The surface this binder covers on its target, a DUF4907 domain-containing protein from Bacteroidota, takes in a strand, two loops and parts of two helices. The binder is a 122-residue nanobody, numbered sequentially rather than by an antibody scheme. All structures and binding effects are model predictions, so experiments might show something different.

Target sequence: MKQQTLFFIILIVTSTSIFKLYNNTNHNYSLKTFKVNNGWGYSIYKKEKLIIKQEIIPSIQSKRSFTTEKEAVVIAKLMIEKLKNNKIPSISYKELQLNGINL

Starting binder: DVQLVESGGGLVQPGGSLRLSCAASGRTSRLGAMGWFRQAPGKEREFIGAIEVGSGTKYYALSEKGRFTISRDNSKNTLYLQMNSLRPEDTAVYYCAAIQYDPTGGDETYYWGQGTLVTVSS

Here is the predicted structure of the unmutated complex.
Amino acid sequence: MKQQTLFFIILIVTSTSIFKLYNNTNHNYSLKTFKVNNGWGYSIYKKEKLIIKQEIIPSIQSKRSFTTEKEAVVIAKLMIEKLKNNKIPSISYKELQLNGINL
Amino acid sequence: DVQLVESGGGLVQPGGSLRLSCAASGRTSRLGAMGWFRQAPGKEREFIGAIEVGSGTKYYALSEKGRFTISRDNSKNTLYLQMNSLRPEDTAVYYCAAIQYDPTGGDETYYWGQGTLVTVSS
């Protein structure tokens, strides 16, 4: 195995371990769901402060709420994972489809 | 590829205001979202807010603060952060980020600017 390839493998392993430990110790996100007319929305909190309130399914043309509470929870958790990883917490149409959201 | 260039940072007194800009250039078709983050010395990078380009849906991390407003000029592919009533705690490097969707449905690509320093001090 070439030394350059071994070096990259070592970097990937150590970076993943450090990243995992960092994320496990530094995040205090929670979610709550709520009923919105004929559907469901969610709120995301960081350290008990409301940071995101989402009443409608993101990234679709219609302003429609999630059909089930389970759908709202699935997407809220995905948004929290993005926040934990310092990513933009937007949800694409593809991500809605991959997570089984009724569109 | 997409290039993001932040501007508008600088030194400001407490209580002051700044407007940050982030110009996106290059292959900017299929930009899905743009957002702002900041990182103070010795702290985690912190999400501020974001806009989805197509829907216009906004996300704010600290809505109860009321001091920061995010907006976007679609014709200029430019994202803005209006910061009012600045405090020393707001001192940080402010980063612009963007997501570009793959036209074939593949993985999205994330872009980061180099950051612009905001210092709030008397």

Each trial edits the parent, meaning the best design so far. Edited residues are the binder's, and the partners they touch are the target's.

Trial 1. Is predicted binding lost with Tyr110Phe in CDR3? The starting design has no reliable pose, so Tyr110's partners are unknown.

Result: Yes, predicted binding declines. The variant cannot be placed reliably either, so no contact explains the cost of removing the hydroxyl.

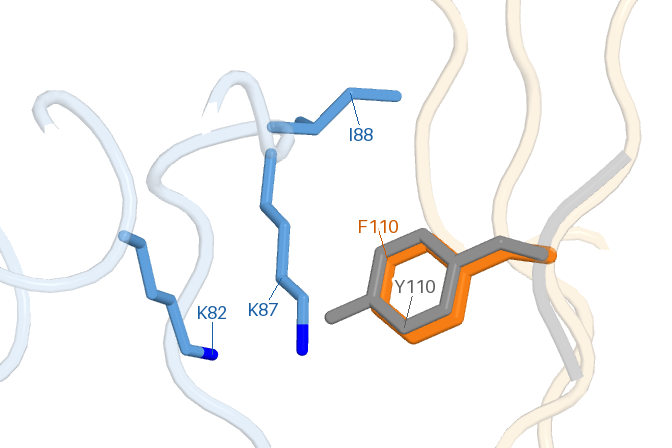
Tyr110Phe, with the old side chain gray, the new one orange, and target Lys82, Lys87 and Ile88 blue. Throughout, dashed lines are the polar contacts of just the one model drawn; the text follows the consensus of the predictions, so the two can differ.

Trial 2. How does Gly35Arg, at a CDR1 position with unknown partners, affect the favourability of binding?

Result: Computed favourability goes down. The pose stays uncertain, though there may be too little room for a long, charged side chain.

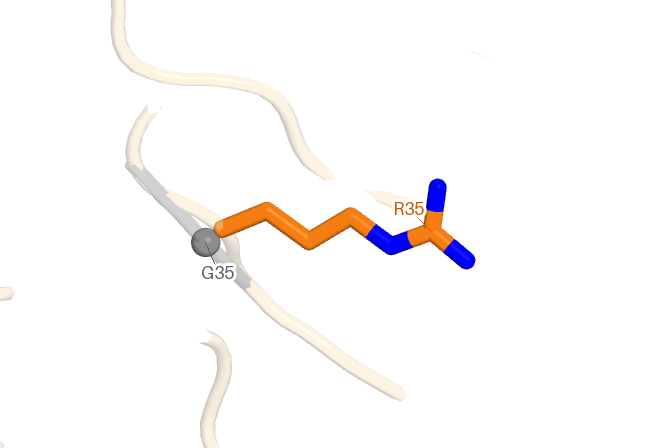
Gly35Arg, with the old binder laid onto the new pose and no target residue close enough to draw.

Trial 3. How does Gly106Phe in CDR3 compare in affinity with the parent, whose contacts remain undefined?

Result: It is predicted to outperform the parent and is carried forward. A credible pose appears, with Phe106 against the target's helical Lys94. The ring probably offers the lysine's hydrocarbon stem a surface that glycine lacks.

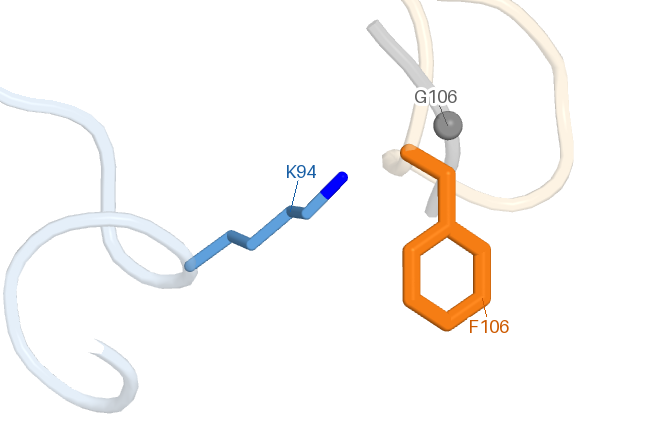
Gly106Phe beside target Lys94.

Trial 4. What verdict would you give Met34Tyr/Ala97Phe/Tyr101Gln? Met34 in CDR1 grazes target Ile88, while in CDR3 Ala97 rests on Ile88 and Tyr101 on Ser92.

Result: Very unfavourable; predicted binding drops sharply, and no dependable pose remains. Larger residues may crowd Ile88, but the three edits cannot be judged separately.

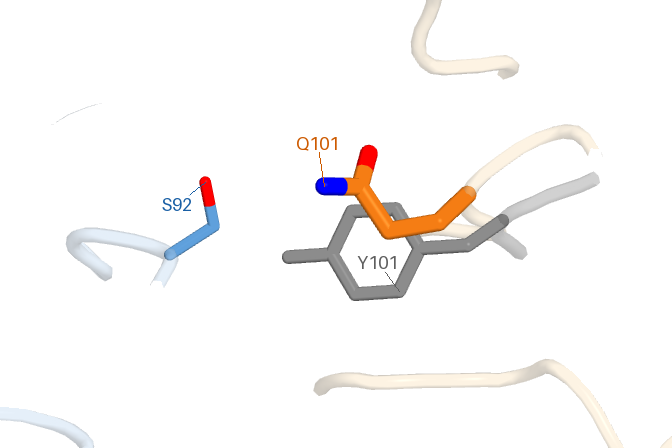
Tyr101Gln overlaid on the parent's pose, with target Ser92.

Trial 5. What does Glu52Asn/Tyr59Asn/Ala97Trp do to binding? In CDR2, Glu52 hydrogen-bonds to target Ser59 and touches Ser90, while Tyr59 lies against Met79 and Ser90. Ala97 meets Ile88.

Result: It severely impairs modelled binding and leaves the pose unresolved. Tryptophan may be too bulky beside Ile88, although lost CDR2 contacts could also matter.

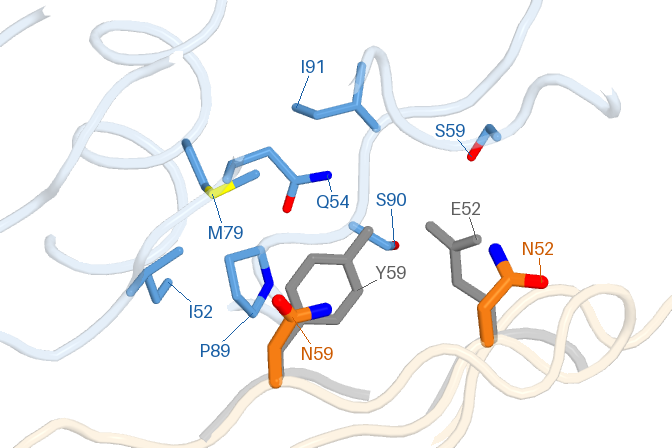
Tyr59Asn and Glu52Asn overlaid on the parent's pose, with target residues including Ser59, Met79 and Ser90.

Trial 6. Does Tyr110Gln improve or worsen binding? In this parent, Tyr110 leans on target Lys87 and Ile88 and hydrogen-bonds to the Ile88 backbone.

Result: It improves predicted binding and joins Gly106Phe in the parent. Gln110 still touches Lys87 and hydrogen-bonds to the backbones of both Asn86 and Ile88. Its amide seems well suited to this target loop, and a need for hydrogen bonding would also explain phenylalanine's poorer showing.

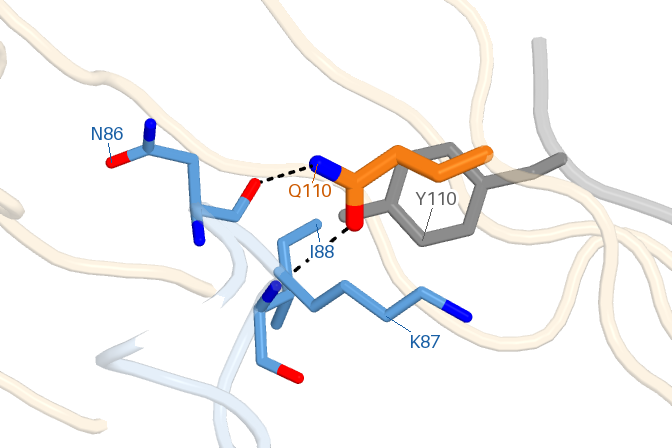
Tyr110Gln with target Asn86, Lys87 and Ile88.

Trial 7. Is predicted binding lost with Phe106Asn? The ring currently sits against target Lys94 and Leu98.

Result: No, it is expected to be roughly preserved, and the parent keeps Phe106. Asn106 hydrogen-bonds to Lys94, suggesting that a polar contact can stand in for nonpolar packing on this helix.

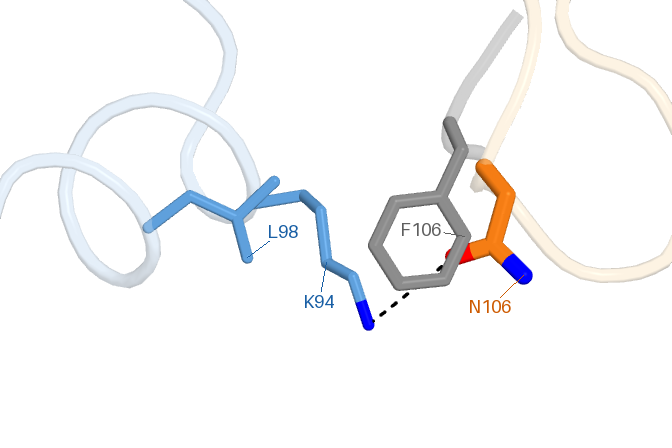
Phe106Asn with target Lys94 and Leu98.

Trial 8. How is the favourability of binding affected by Gly35Asp? Gly35 only brushes target Ile88.

Result: Computed favourability falls steeply, and the binder has no trustworthy placement. Since both charges fare badly here, the likely problem is fitting any bulk or charge beside the nonpolar Ile88.

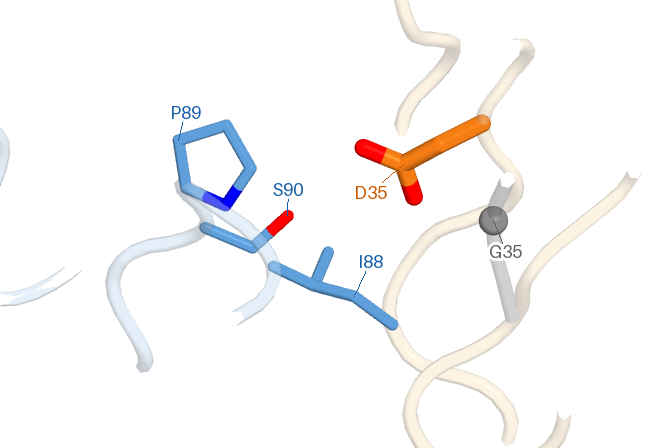
Gly35Asp with target Ile88, Pro89 and Ser90.

Trial 9. How does Tyr59Asn/Ile99Val/Glu108Asp compare with the parent in affinity? Tyr59 contacts target Pro58, Met79 and Ser90. In CDR3, Ile99 rests on Ile88, and Glu108 forms a salt bridge with Lys82 while lying near the like-charged Glu95.

Result: It surpasses the parent in predicted affinity, and all three edits are carried forward. Asn59 has no lasting partner, Val99 skims Ile88 and Ser90, and Asp108 stays near Glu95 without the salt bridge. Elsewhere, binder Tyr101 gains a hydrogen bond to Ser90, while binder Leu62 and Phe106 lose their packing against Ile51 and Lys94, respectively. These changes, mostly losses, do not readily explain the gain, and this trial isolates no single edit.

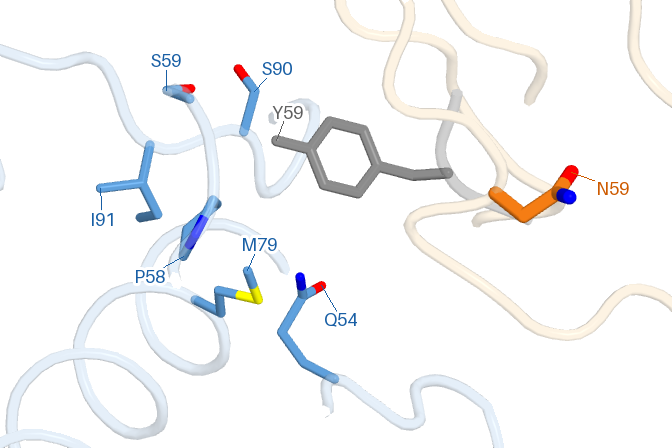
Tyr59Asn with target residues including Pro58, Met79 and Ser90.

Trial 10. What is your verdict on Gly105Ala? This CDR3 glycine makes only glancing contact with target Lys94, Glu95 and Leu98.

Result: Unfavourable; modelled binding goes down. Yet target Lys94 gains backbone hydrogen bonds from binder Ala105 and Asp102, plus a salt bridge with Asp108. The contacts do not account for the decline; perhaps the loop needs a shape that glycine adopts more easily.

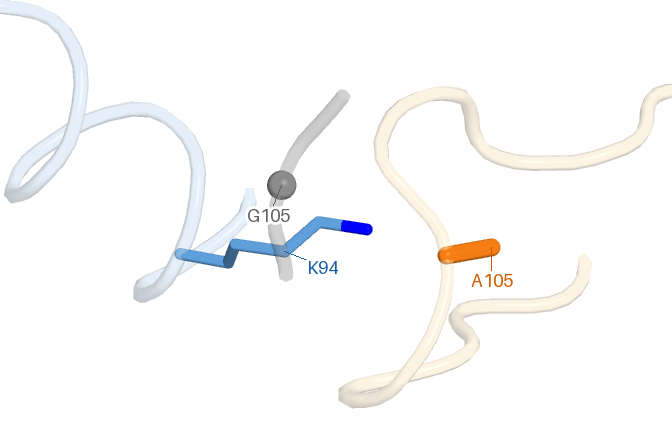
Gly105Ala near target Lys94, with the old binder laid onto the new pose.

Trial 11. What does Asp108Glu do to binding? Asp108 lies near the target's negatively charged Glu95.

Result: It impairs predicted binding. Glu108, still near Glu95, restores the salt bridge to Lys82, and binder Ala61 now meets Ile51. This reversal isolates a preference for the shorter acid, although the contacts do not reveal why.

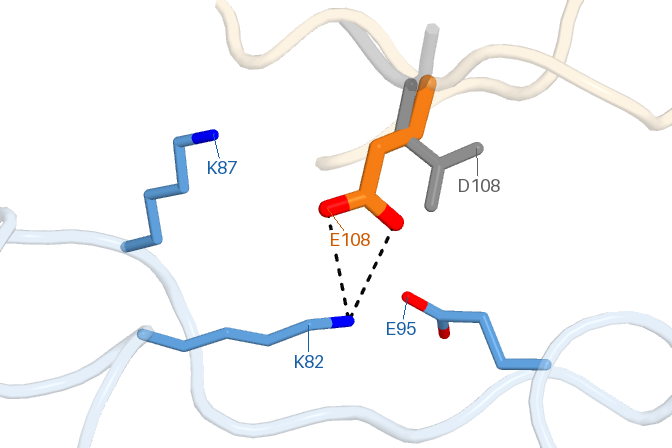
Asp108Glu with target Lys82, Lys87 and Glu95.

Trial 12. Does Gly35Met/Ala98Phe/Tyr101Leu improve or worsen binding? Gly35 and CDR3's Ala98 lightly touch target Ile88, while Tyr101 hydrogen-bonds to Ser90 and rests on Ser92.

Result: It greatly worsens computed binding, and no convincing pose is found. Crowding around Ile88 and loss of the tyrosine's hydrogen bond are both plausible causes.

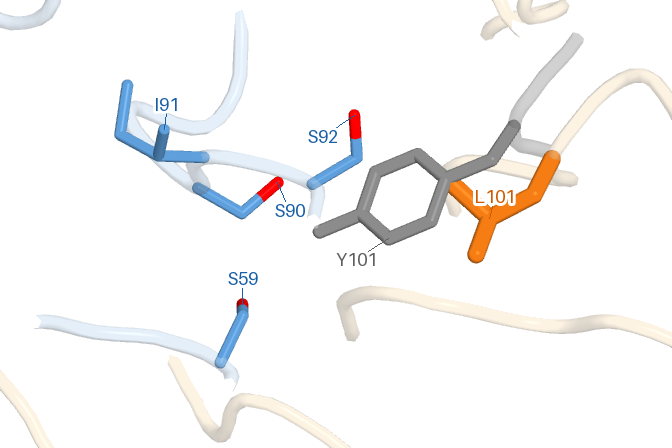
Tyr101Leu overlaid on the parent's pose, with target Ser59, Ser90, Ile91 and Ser92.

Trial 13. Is predicted binding lost with Glu52Phe/Tyr101Glu/Thr104Ser? Glu52 hydrogen-bonds to target Ser59, Tyr101 engages Ser90 and Ser92, and Thr104 in CDR3 grazes Lys94 and Leu98.

Result: Yes, predicted binding declines. Phe52 lies against Ser90, Glu101 has no consistent partner, and Ser104 brushes Lys94. In the binder's framework, Tyr60 gains contact with Ile52, but Leu62 loses its packing against Leu50 and its backbone hydrogen bond with Ile51. The lost hydrogen bonds may outweigh the new packing, though no one edit can be blamed.

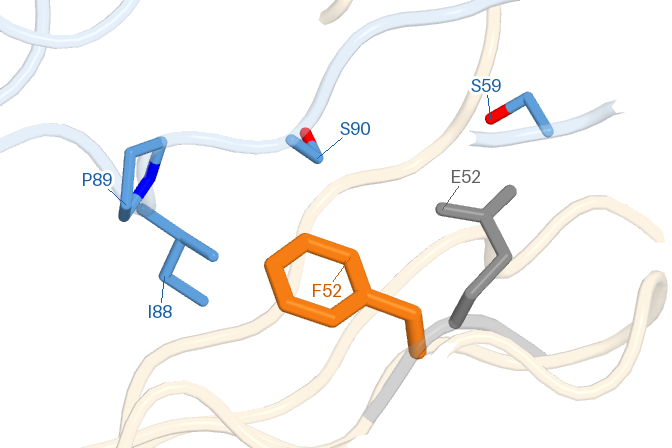
Glu52Phe with target Ser59, Ile88, Pro89 and Ser90.

Trial 14. How does Gly105Tyr affect the favourability of binding? Gly105 sits just within reach of target Lys94, Glu95 and Leu98.

Result: Modelled favourability goes down. Tyr105 finds no stable partner, although binder Leu62 and Phe106 regain their packing against Ile51 and Lys94. Together with the alanine result, this suggests that glycine's backbone freedom matters here.

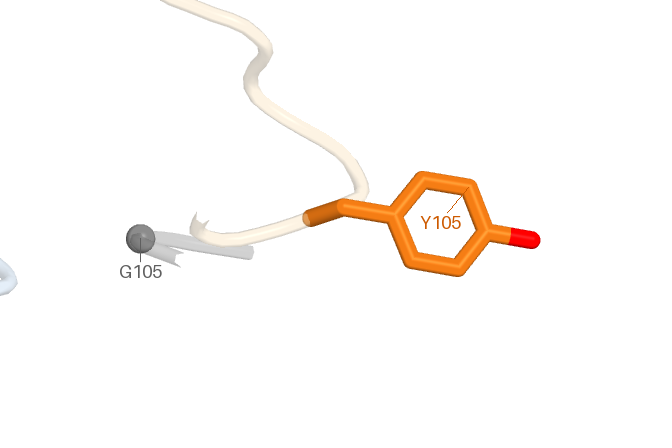
Gly105Tyr, with the old binder laid onto the new pose and no target residue near enough to show.

Trial 15. How does Gln110Ile compare with the parent in affinity? Gln110 hydrogen-bonds to the target backbone at Asn86 and Ile88 and touches Lys87.

Result: Its predicted affinity falls far short, and the pose becomes uncertain. Isoleucine's branched side chain cannot form hydrogen bonds, which supports the inference that this loop needs a polar partner.

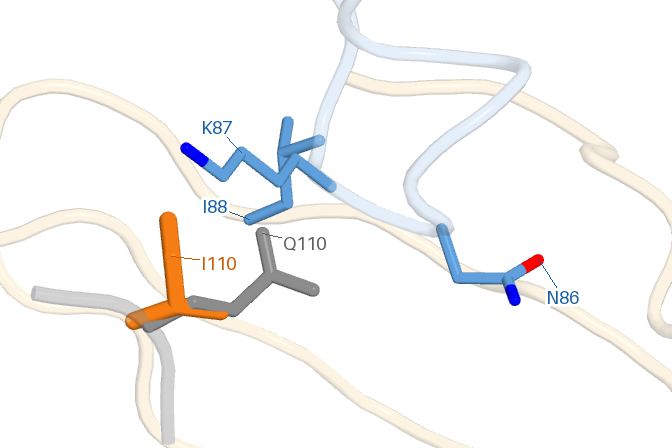
Gln110Ile with target Asn86, Lys87 and Ile88.

Trial 16. What verdict would you give Thr104Asp? Thr104 has only marginal contact with target Lys94 and Leu98.

Result: Neutral; predicted binding is essentially flat, and the parent stays. Asp104 touches the same residues just as lightly, while binder Glu52 gains packing against Ser59. Position 104 is probably too peripheral for the added charge to matter much.

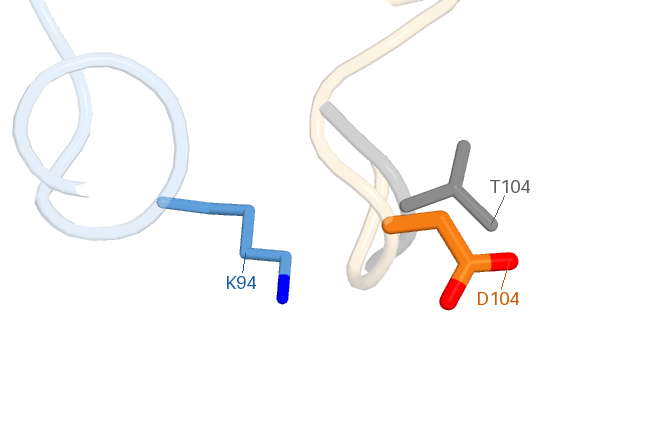
Thr104Asp beside target Lys94.

The best design overall comes from trial 9 and carries Tyr59Asn/Ile99Val/Gly106Phe/Glu108Asp/Tyr110Gln. It ranks far above the start in predicted binding, with moderate confidence in its modelled interface.

Final binder: DVQLVESGGGLVQPGGSLRLSCAASGRTSRLGAMGWFRQAPGKEREFIGAIEVGSGTKNYALSEKGRFTISRDNSKNTLYLQMNSLRPEDTAVYYCAAVQYDPTGFDDTQYWGQGTLVTVSS

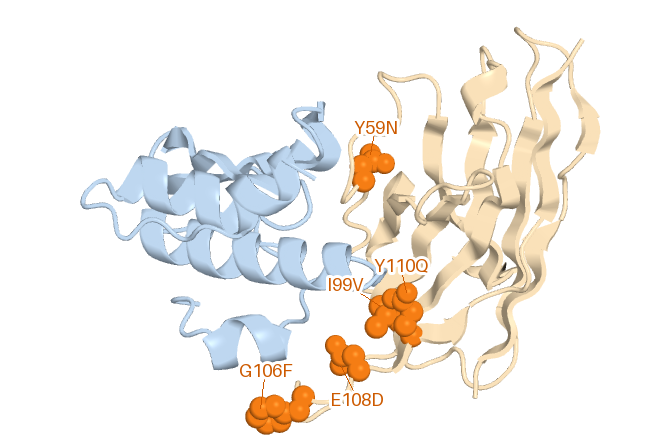
The final complex, with the target pale blue, the binder pale orange, and side chains that differ from the start as orange spheres.

The predictions favour a binder that grips the target loop from Asn86 to Ser92. Binder position 110 wants a side chain that hydrogen-bonds to the loop's backbone, glutamine being the best tried. Tyr101 meets Ser90 and Ser92, and Ala97 fits against Ile88, though neither is tested alone. At the neighbouring helix, position 106 accepts phenylalanine or asparagine, and 108 prefers aspartate to glutamate.

Around this core, binder Glu52 hydrogen-bonds to target Ser59. The unedited framework adds aromatic packing through Phe37, Phe47, Tyr60 and Trp112, backbone pairing through Leu62, and salt bridges from Glu44 and Glu64 to target Lys46 and Lys49.

The predictions argue against replacing the binder's Gly35 or Gly105, putting a purely nonpolar side chain at 110, or making combined edits that add bulk around target Ile88.